The target was thioredoxin from Bacillota: MTSININKEKFGQLIHKEKPVLVDFWAPWCGYCRRIGAAYEKISEEYSDILIAGKVNIDEEPQIAEAEKIEVIPTLVLYRNGKAIDSIVAPESKIMIENFINEALEK

The starting nanobody, numbered sequentially along its chain, was: QLQLVESGGGLVQAGGSLRLSCTASGSAGAMGWFRQGPGKEREFVASIGRDGGEIYYVDSVKGRFTISRDNAKNTLYLQMNSLKSEDTAVYYCAAEELLRGASRLHWGKGTRVTVSS

Every structure here was predicted, and each verdict on binding was computed from those models rather than measured.

The first variant made two mutations in the binder's CDR3, R100K and R104I. R100 had no consistent partner, while R104 rested against target V72. The pair was predicted to weaken binding. No reliable pose emerged to explain why, and the starting design remained the parent.

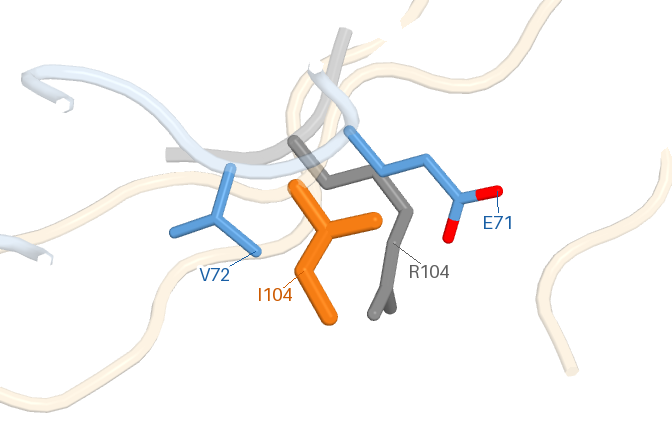
R104I is shown near target E71 and V72, with the old side chain gray, the new one orange and target residues blue. These views use one predicted model apiece and draw its polar contacts as dashes; some don't hold up in repeat predictions, and the text doesn't count them.

A102K and L105D put two charges into CDR3. A102 had grazed a patch including target Y32, V72 and P74, and L105 had nestled against target W29, I58 and I73. This variant was predicted to bind worse. Its placement was uncertain, but burying charge against such nonpolar surfaces is usually costly.

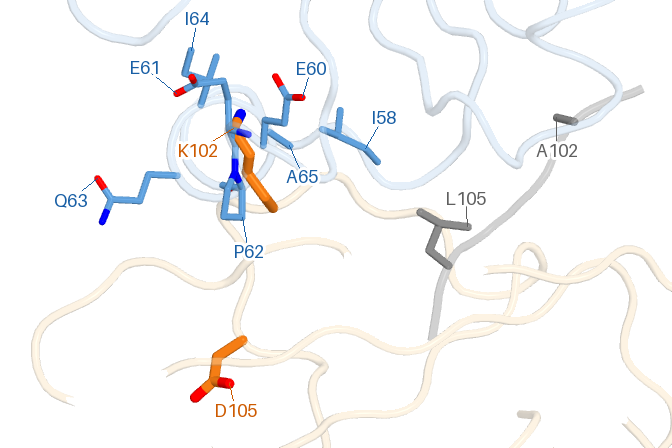
A102K and L105D are laid onto the parent's pose, with target I58 and E60 through A65.

Next came A30D in CDR1 and G101I in CDR3. A30 lay against target W29, while G101 only brushed target Y32, P74 and A90. The combination was predicted to be damaging. The models gave no dependable complex, though aspartate may have been a poor neighbor for the tryptophan ring.

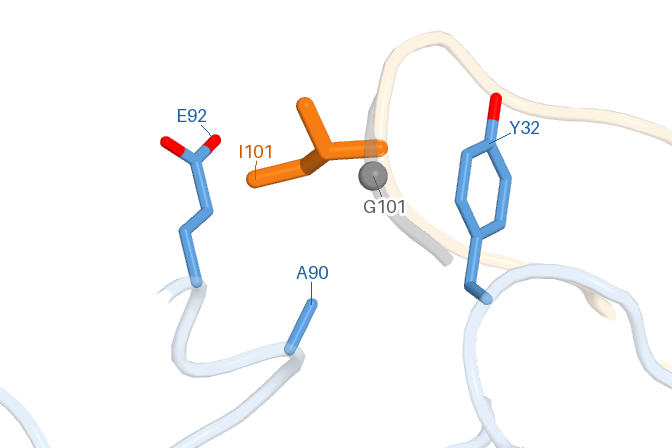
G101I appears beside target Y32, A90 and E92.

E97R and L98K made CDR3 more positive. E97 had no lasting contact, and L98 just reached target Y32. Predicted binding fell. With no trustworthy pose and so little contact to lose, the cause stayed unclear.

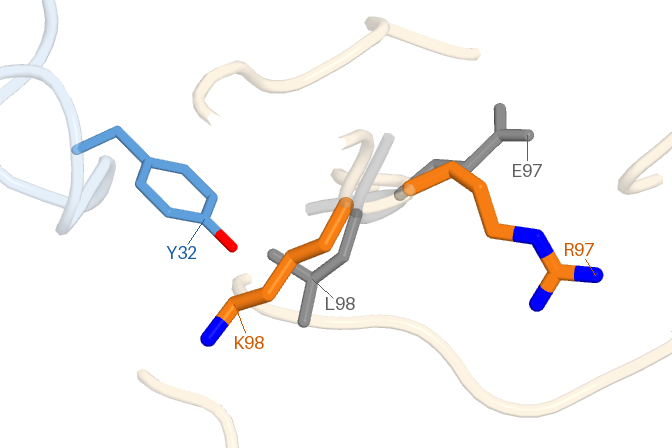
L98K and E97R are shown with target Y32.

E96Y and A102M enlarged two CDR3 residues. E96 had skimmed target W29, C30 and G31, and A102 the patch around target V72. The mutations were predicted to be damaging. The binder could not be placed reliably, perhaps because the larger side chains lacked room.

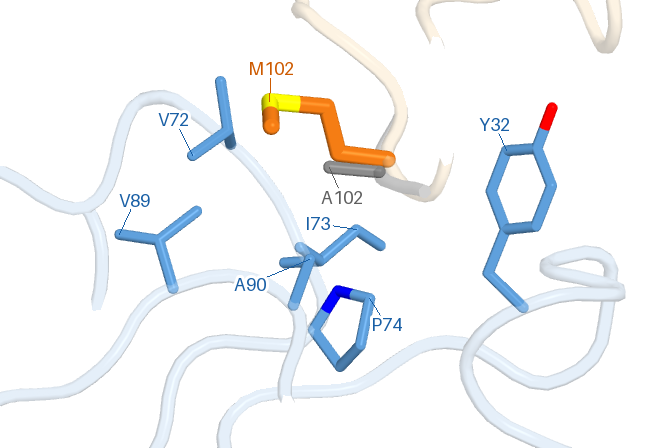
A102M is drawn with target Y32, V72, I73, P74, V89 and A90.

A28T in CDR1 was paired with L105I. A28 had no steady partner, whereas L105 touched target W29, I58 and I73. This variant was predicted to bind better and became the parent. T28 still made no regular contact, I105 lay against target W29 and I73, and binder E96 now also leaned on W29. A reshaped but still hydrophobic side chain at 105 may have seated the loop better, although neither mutation was tested alone.

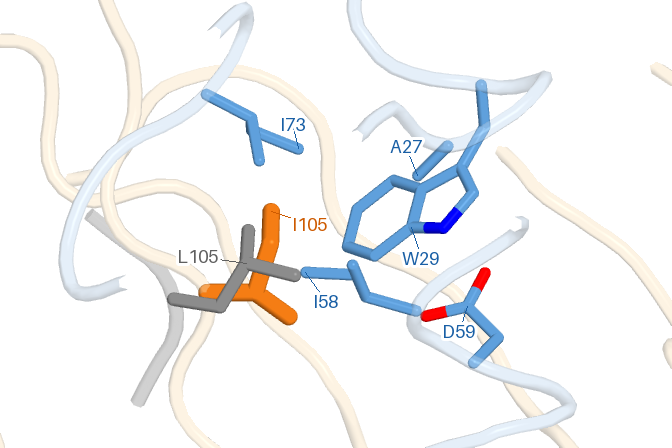
L105I sits among target A27, W29, I58, D59 and I73.

A30Q changed the alanine against target W29, and R50P changed a CDR2 residue with no stable contact. Together they were predicted to weaken binding. No convincing pose was found. Glutamine might have crowded the tryptophan, or proline might have distorted CDR2.

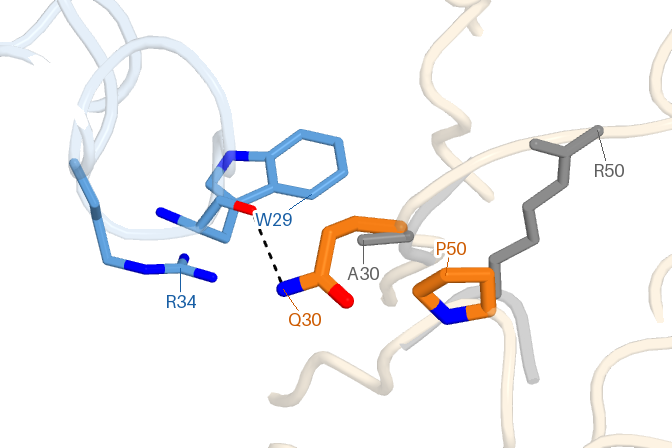
A30Q and R50P are shown with target W29 and R34.

G32V and G101A replaced two glycines. G32, just after CDR1, had lightly touched target W29, and G101 had brushed target Y32, P74 and A90. The pair was predicted to be highly advantageous and was carried forward. V32 now pressed on target W29, and A101 on target E92. The framework contacts shifted too: binder F34 and A94 left W29, F34 met target P62, binder F44 met target D59, and binder E41 formed a salt bridge with target K8. Valine plausibly filled space beside the tryptophan and reseated the binder, though both mutations could have contributed.

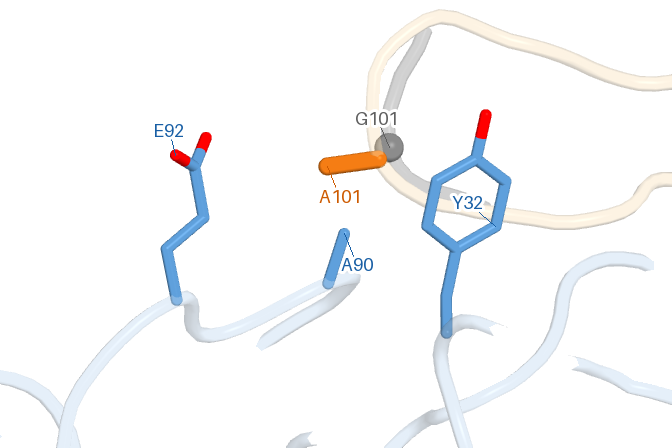
G101A appears with target Y32, A90 and E92.

A30V enlarged a residue resting on target W29, while A102G removed a methyl group that skimmed the patch around target V72. Binding was predicted to be much worse. Both positions kept their contacts, but binder F34 lost target P62. Extra bulk or a looser CDR3 might have disturbed the fit, although the contacts hardly explained so large a drop.

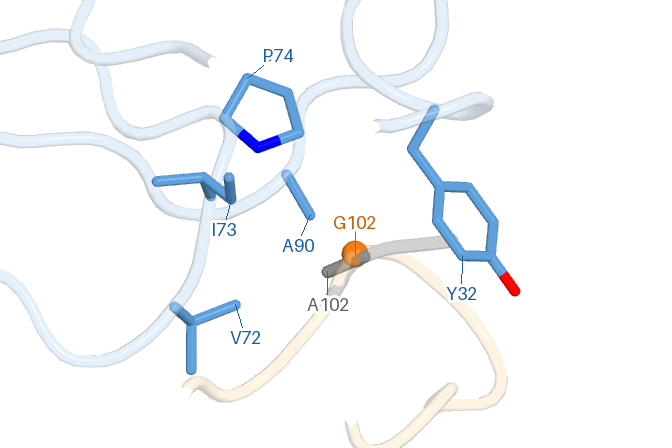
A102G is shown near target Y32, V72, I73, P74 and A90.

E54Y and E96D altered two glutamates. E54, in CDR2, had formed a salt bridge with target R34, and E96 had leaned on target W29. This variant was predicted to bind far worse. Its pose was unresolved, but tyrosine could not supply the charge, and the shorter aspartate may have fallen short of the ring.

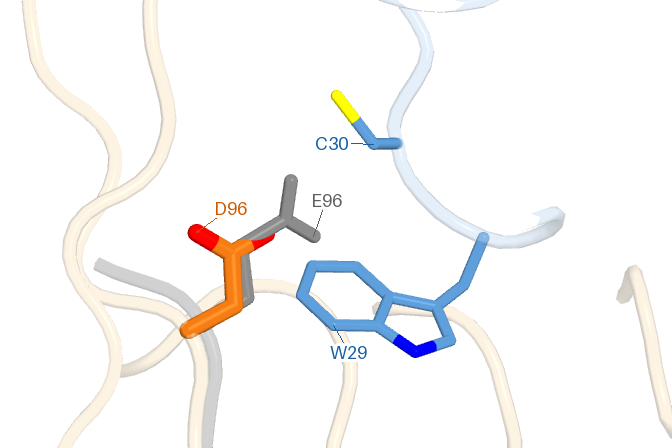
E96D is drawn beside target W29 and C30.

L99Y and A101F brought aromatic rings into CDR3. L99 had touched target V72 and made a backbone hydrogen bond to target Y32, while A101 lay against target E92. The mutations were predicted to be severely damaging. Y99 kept the hydrogen bond but lost V72, and F101 stayed on E92. Binder Y56 gained target P28, and binder R104 formed a salt bridge with target E71. The rings may have forced a poorer fit despite those additions.

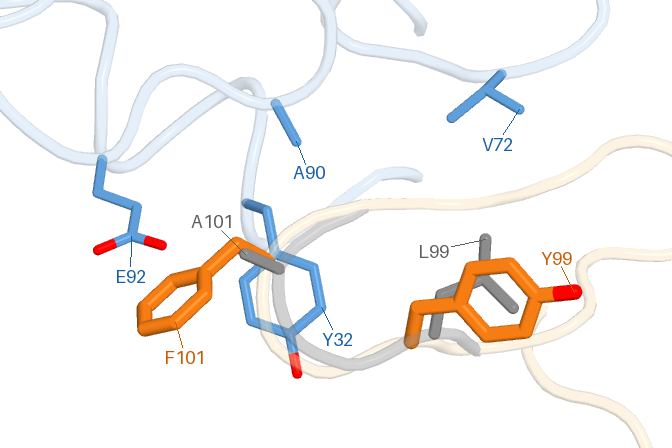
A101F and L99Y appear with target Y32, V72, A90 and E92.

Another variant combined A101L with I105K. In the parent, A101 touched target E92, while I105 lay against target I58 and I73 and shared a backbone hydrogen bond with target E71. Predicted binding weakened sharply. L101 reached target Y32 as well as E92, and K105 traded the isoleucine's contacts for target W29 and a salt bridge with target D59. Binder F34, R100 and R104 also lost contacts. The new charge pair probably could not replace a hydrophobic anchor, though leucine may have shared the blame.

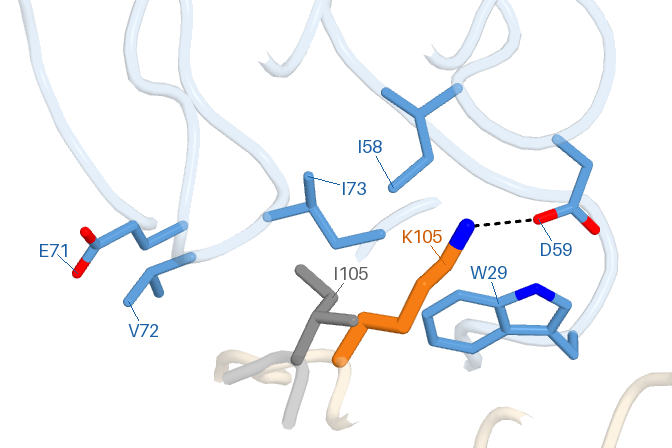
I105K is shown among target W29, I58, D59, E71, V72 and I73.

R100N and S103R followed. In this parent, R100 had a salt bridge with target E92 and a backbone hydrogen bond to target Y32, and S103 paired backbone to backbone with target I73. The variant was predicted to bind much worse, and no credible pose remained. Backbone pairing needs a close approach, which arginine at 103 may have obstructed.

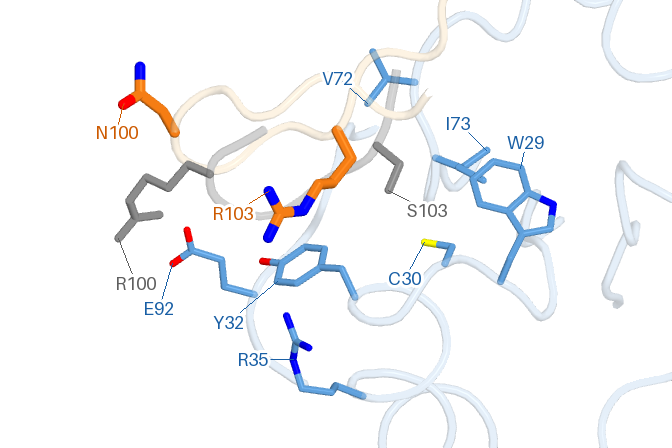
S103R and R100N are drawn with target residues including Y32, I73 and E92.

A30W placed a large ring where alanine had met target W29, and E54R reversed the charge that had paired with target R34. A large loss of binding was predicted. The complex could not be modelled with confidence, but crowding at W29 and repulsion from R34 were both plausible.

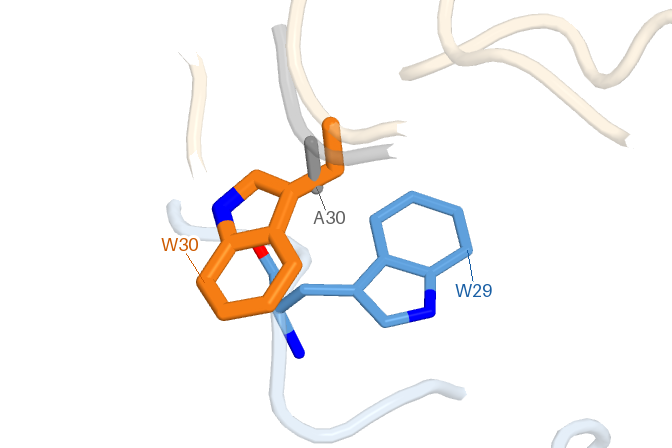
A30W appears next to target W29.

R100K and A101G changed both residues that contacted target E92, of which R100 also bonded to target Y32. The pair was predicted to be tolerated, with about the same binding, and the parent was retained. K100 held no steady contact, and G101 only grazed target Y32, P74 and A90. The lost contacts therefore seemed dispensable, hinting that G32V had supplied much of the earlier gain.

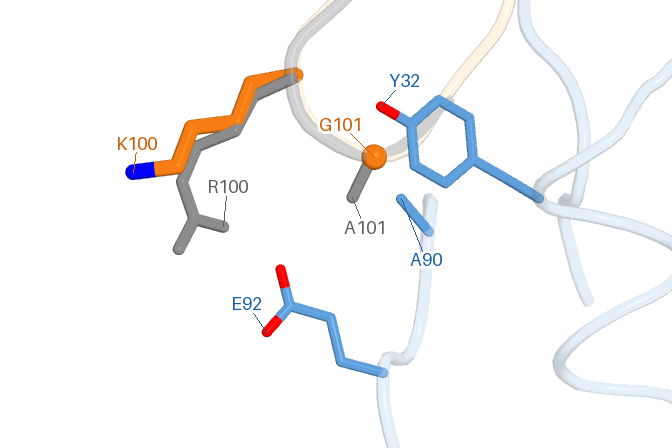
A101G and R100K are shown with target Y32, A90 and E92.

S47L, in the framework before CDR2, came with R100I. S47 had just reached target W29, while R100 engaged target Y32 and E92. These mutations were predicted to weaken binding greatly. L47 pressed against W29, and I100 merely brushed target A90. Since the lysine variant had lost the arginine's contacts without a predicted penalty, crowding by leucine or a branched residue straining CDR3 seemed likelier causes.

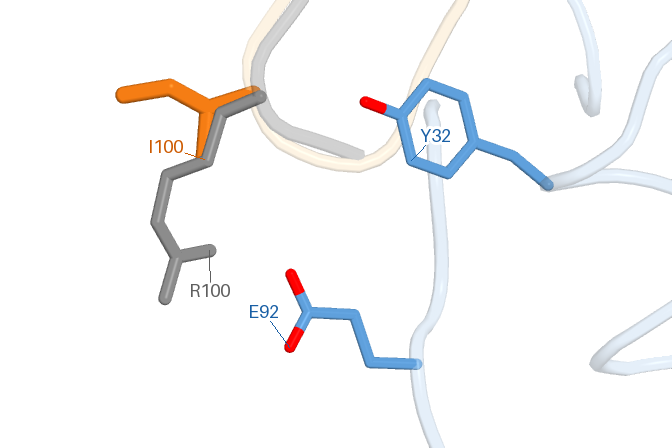
R100I is drawn near target Y32 and E92.

Y56I, just beyond CDR2, was paired with A101R. Y56 had no consistent partner, and A101 rested on target E92. The combination was predicted to strengthen binding, making it the new parent. I56 settled against target P28, while R101 lay along target Y32 and E92 and formed a salt bridge with the latter. Binder L99 lost its hydrogen bond to Y32. The nonpolar contact, the charge pair or both may have outweighed that loss.

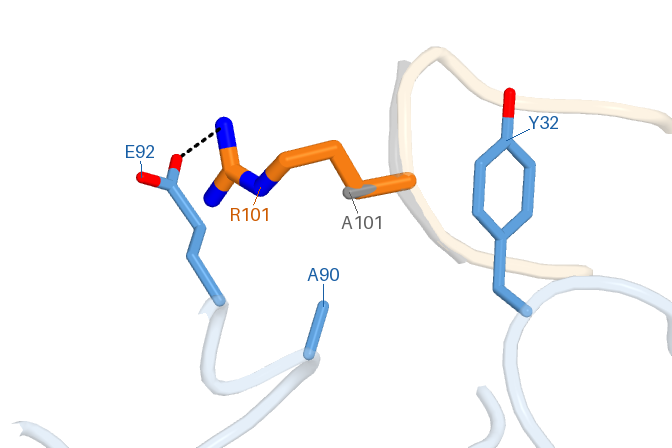
A101R appears beside target Y32, A90 and E92.

R100W and A102Y added two rings to CDR3. R100 no longer had a steady partner, and A102 still skimmed the patch around target V72. This variant was predicted to bind worse. W100 found no lasting contact, while Y102 lay against target V72 and V89. Binder L99 regained its bond to target Y32, but binder R101 lost its contact with that ring, suggesting that the added bulk had rearranged the loop.

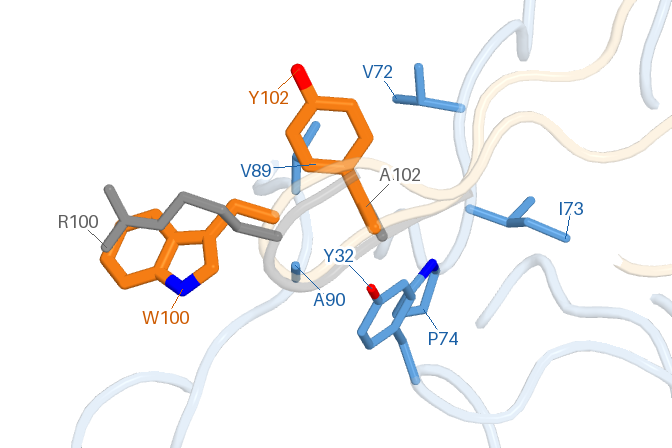
A102Y and R100W are shown with target Y32, V72, I73, P74, V89 and A90.

The best design overall carried A28T, G32V, Y56I, G101R and L105I, and was predicted to bind far better than the start, with a confidently modelled interface: QLQLVESGGGLVQAGGSLRLSCTASGSTGAMVWFRQGPGKEREFVASIGRDGGEIIYVDSVKGRFTISRDNAKNTLYLQMNSLKSEDTAVYYCAAEELLRRASRIHWGKGTRVTVSS

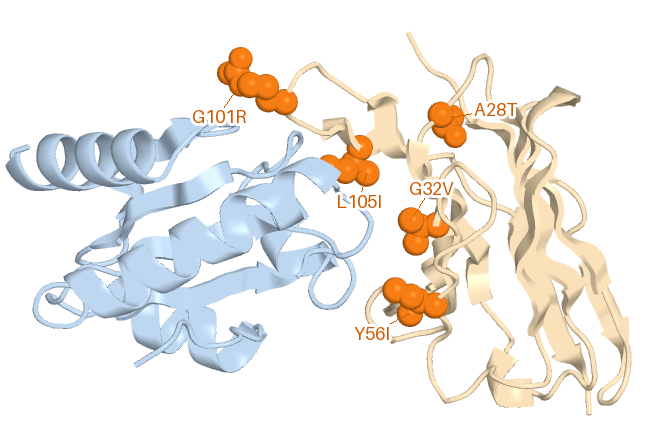
The whole final complex shows the target in pale blue and the binder in pale orange, with side chains that differ from the start as orange spheres.

Taken together, the predictions favored a binder that surrounded target W29 closely, with a small alanine at 30, a compact hydrophobic valine at 32, glutamate at 96 and isoleucine at 105. They also favored a CDR3 lying along the target's E71 to I73 loop, held by backbone hydrogen bonds from binder S103 and I105, with binder R104 against target V72. Around that core, binder F34 and F44 covered target D59, with F34 also reaching target P62, and nonpolar binder I56 met target P28. Opposite charges paired binder E41 with target K8 and binder R101 with target E92.

Because the mutations came in pairs, the warnings about single positions remained tentative. The predictions disfavored variants with anything larger than alanine at binder position 30, a replacement for alanine at 102, added bulk at 47 or 103, the loss of glutamate at 54 or 96, or a charge of either sign at 105.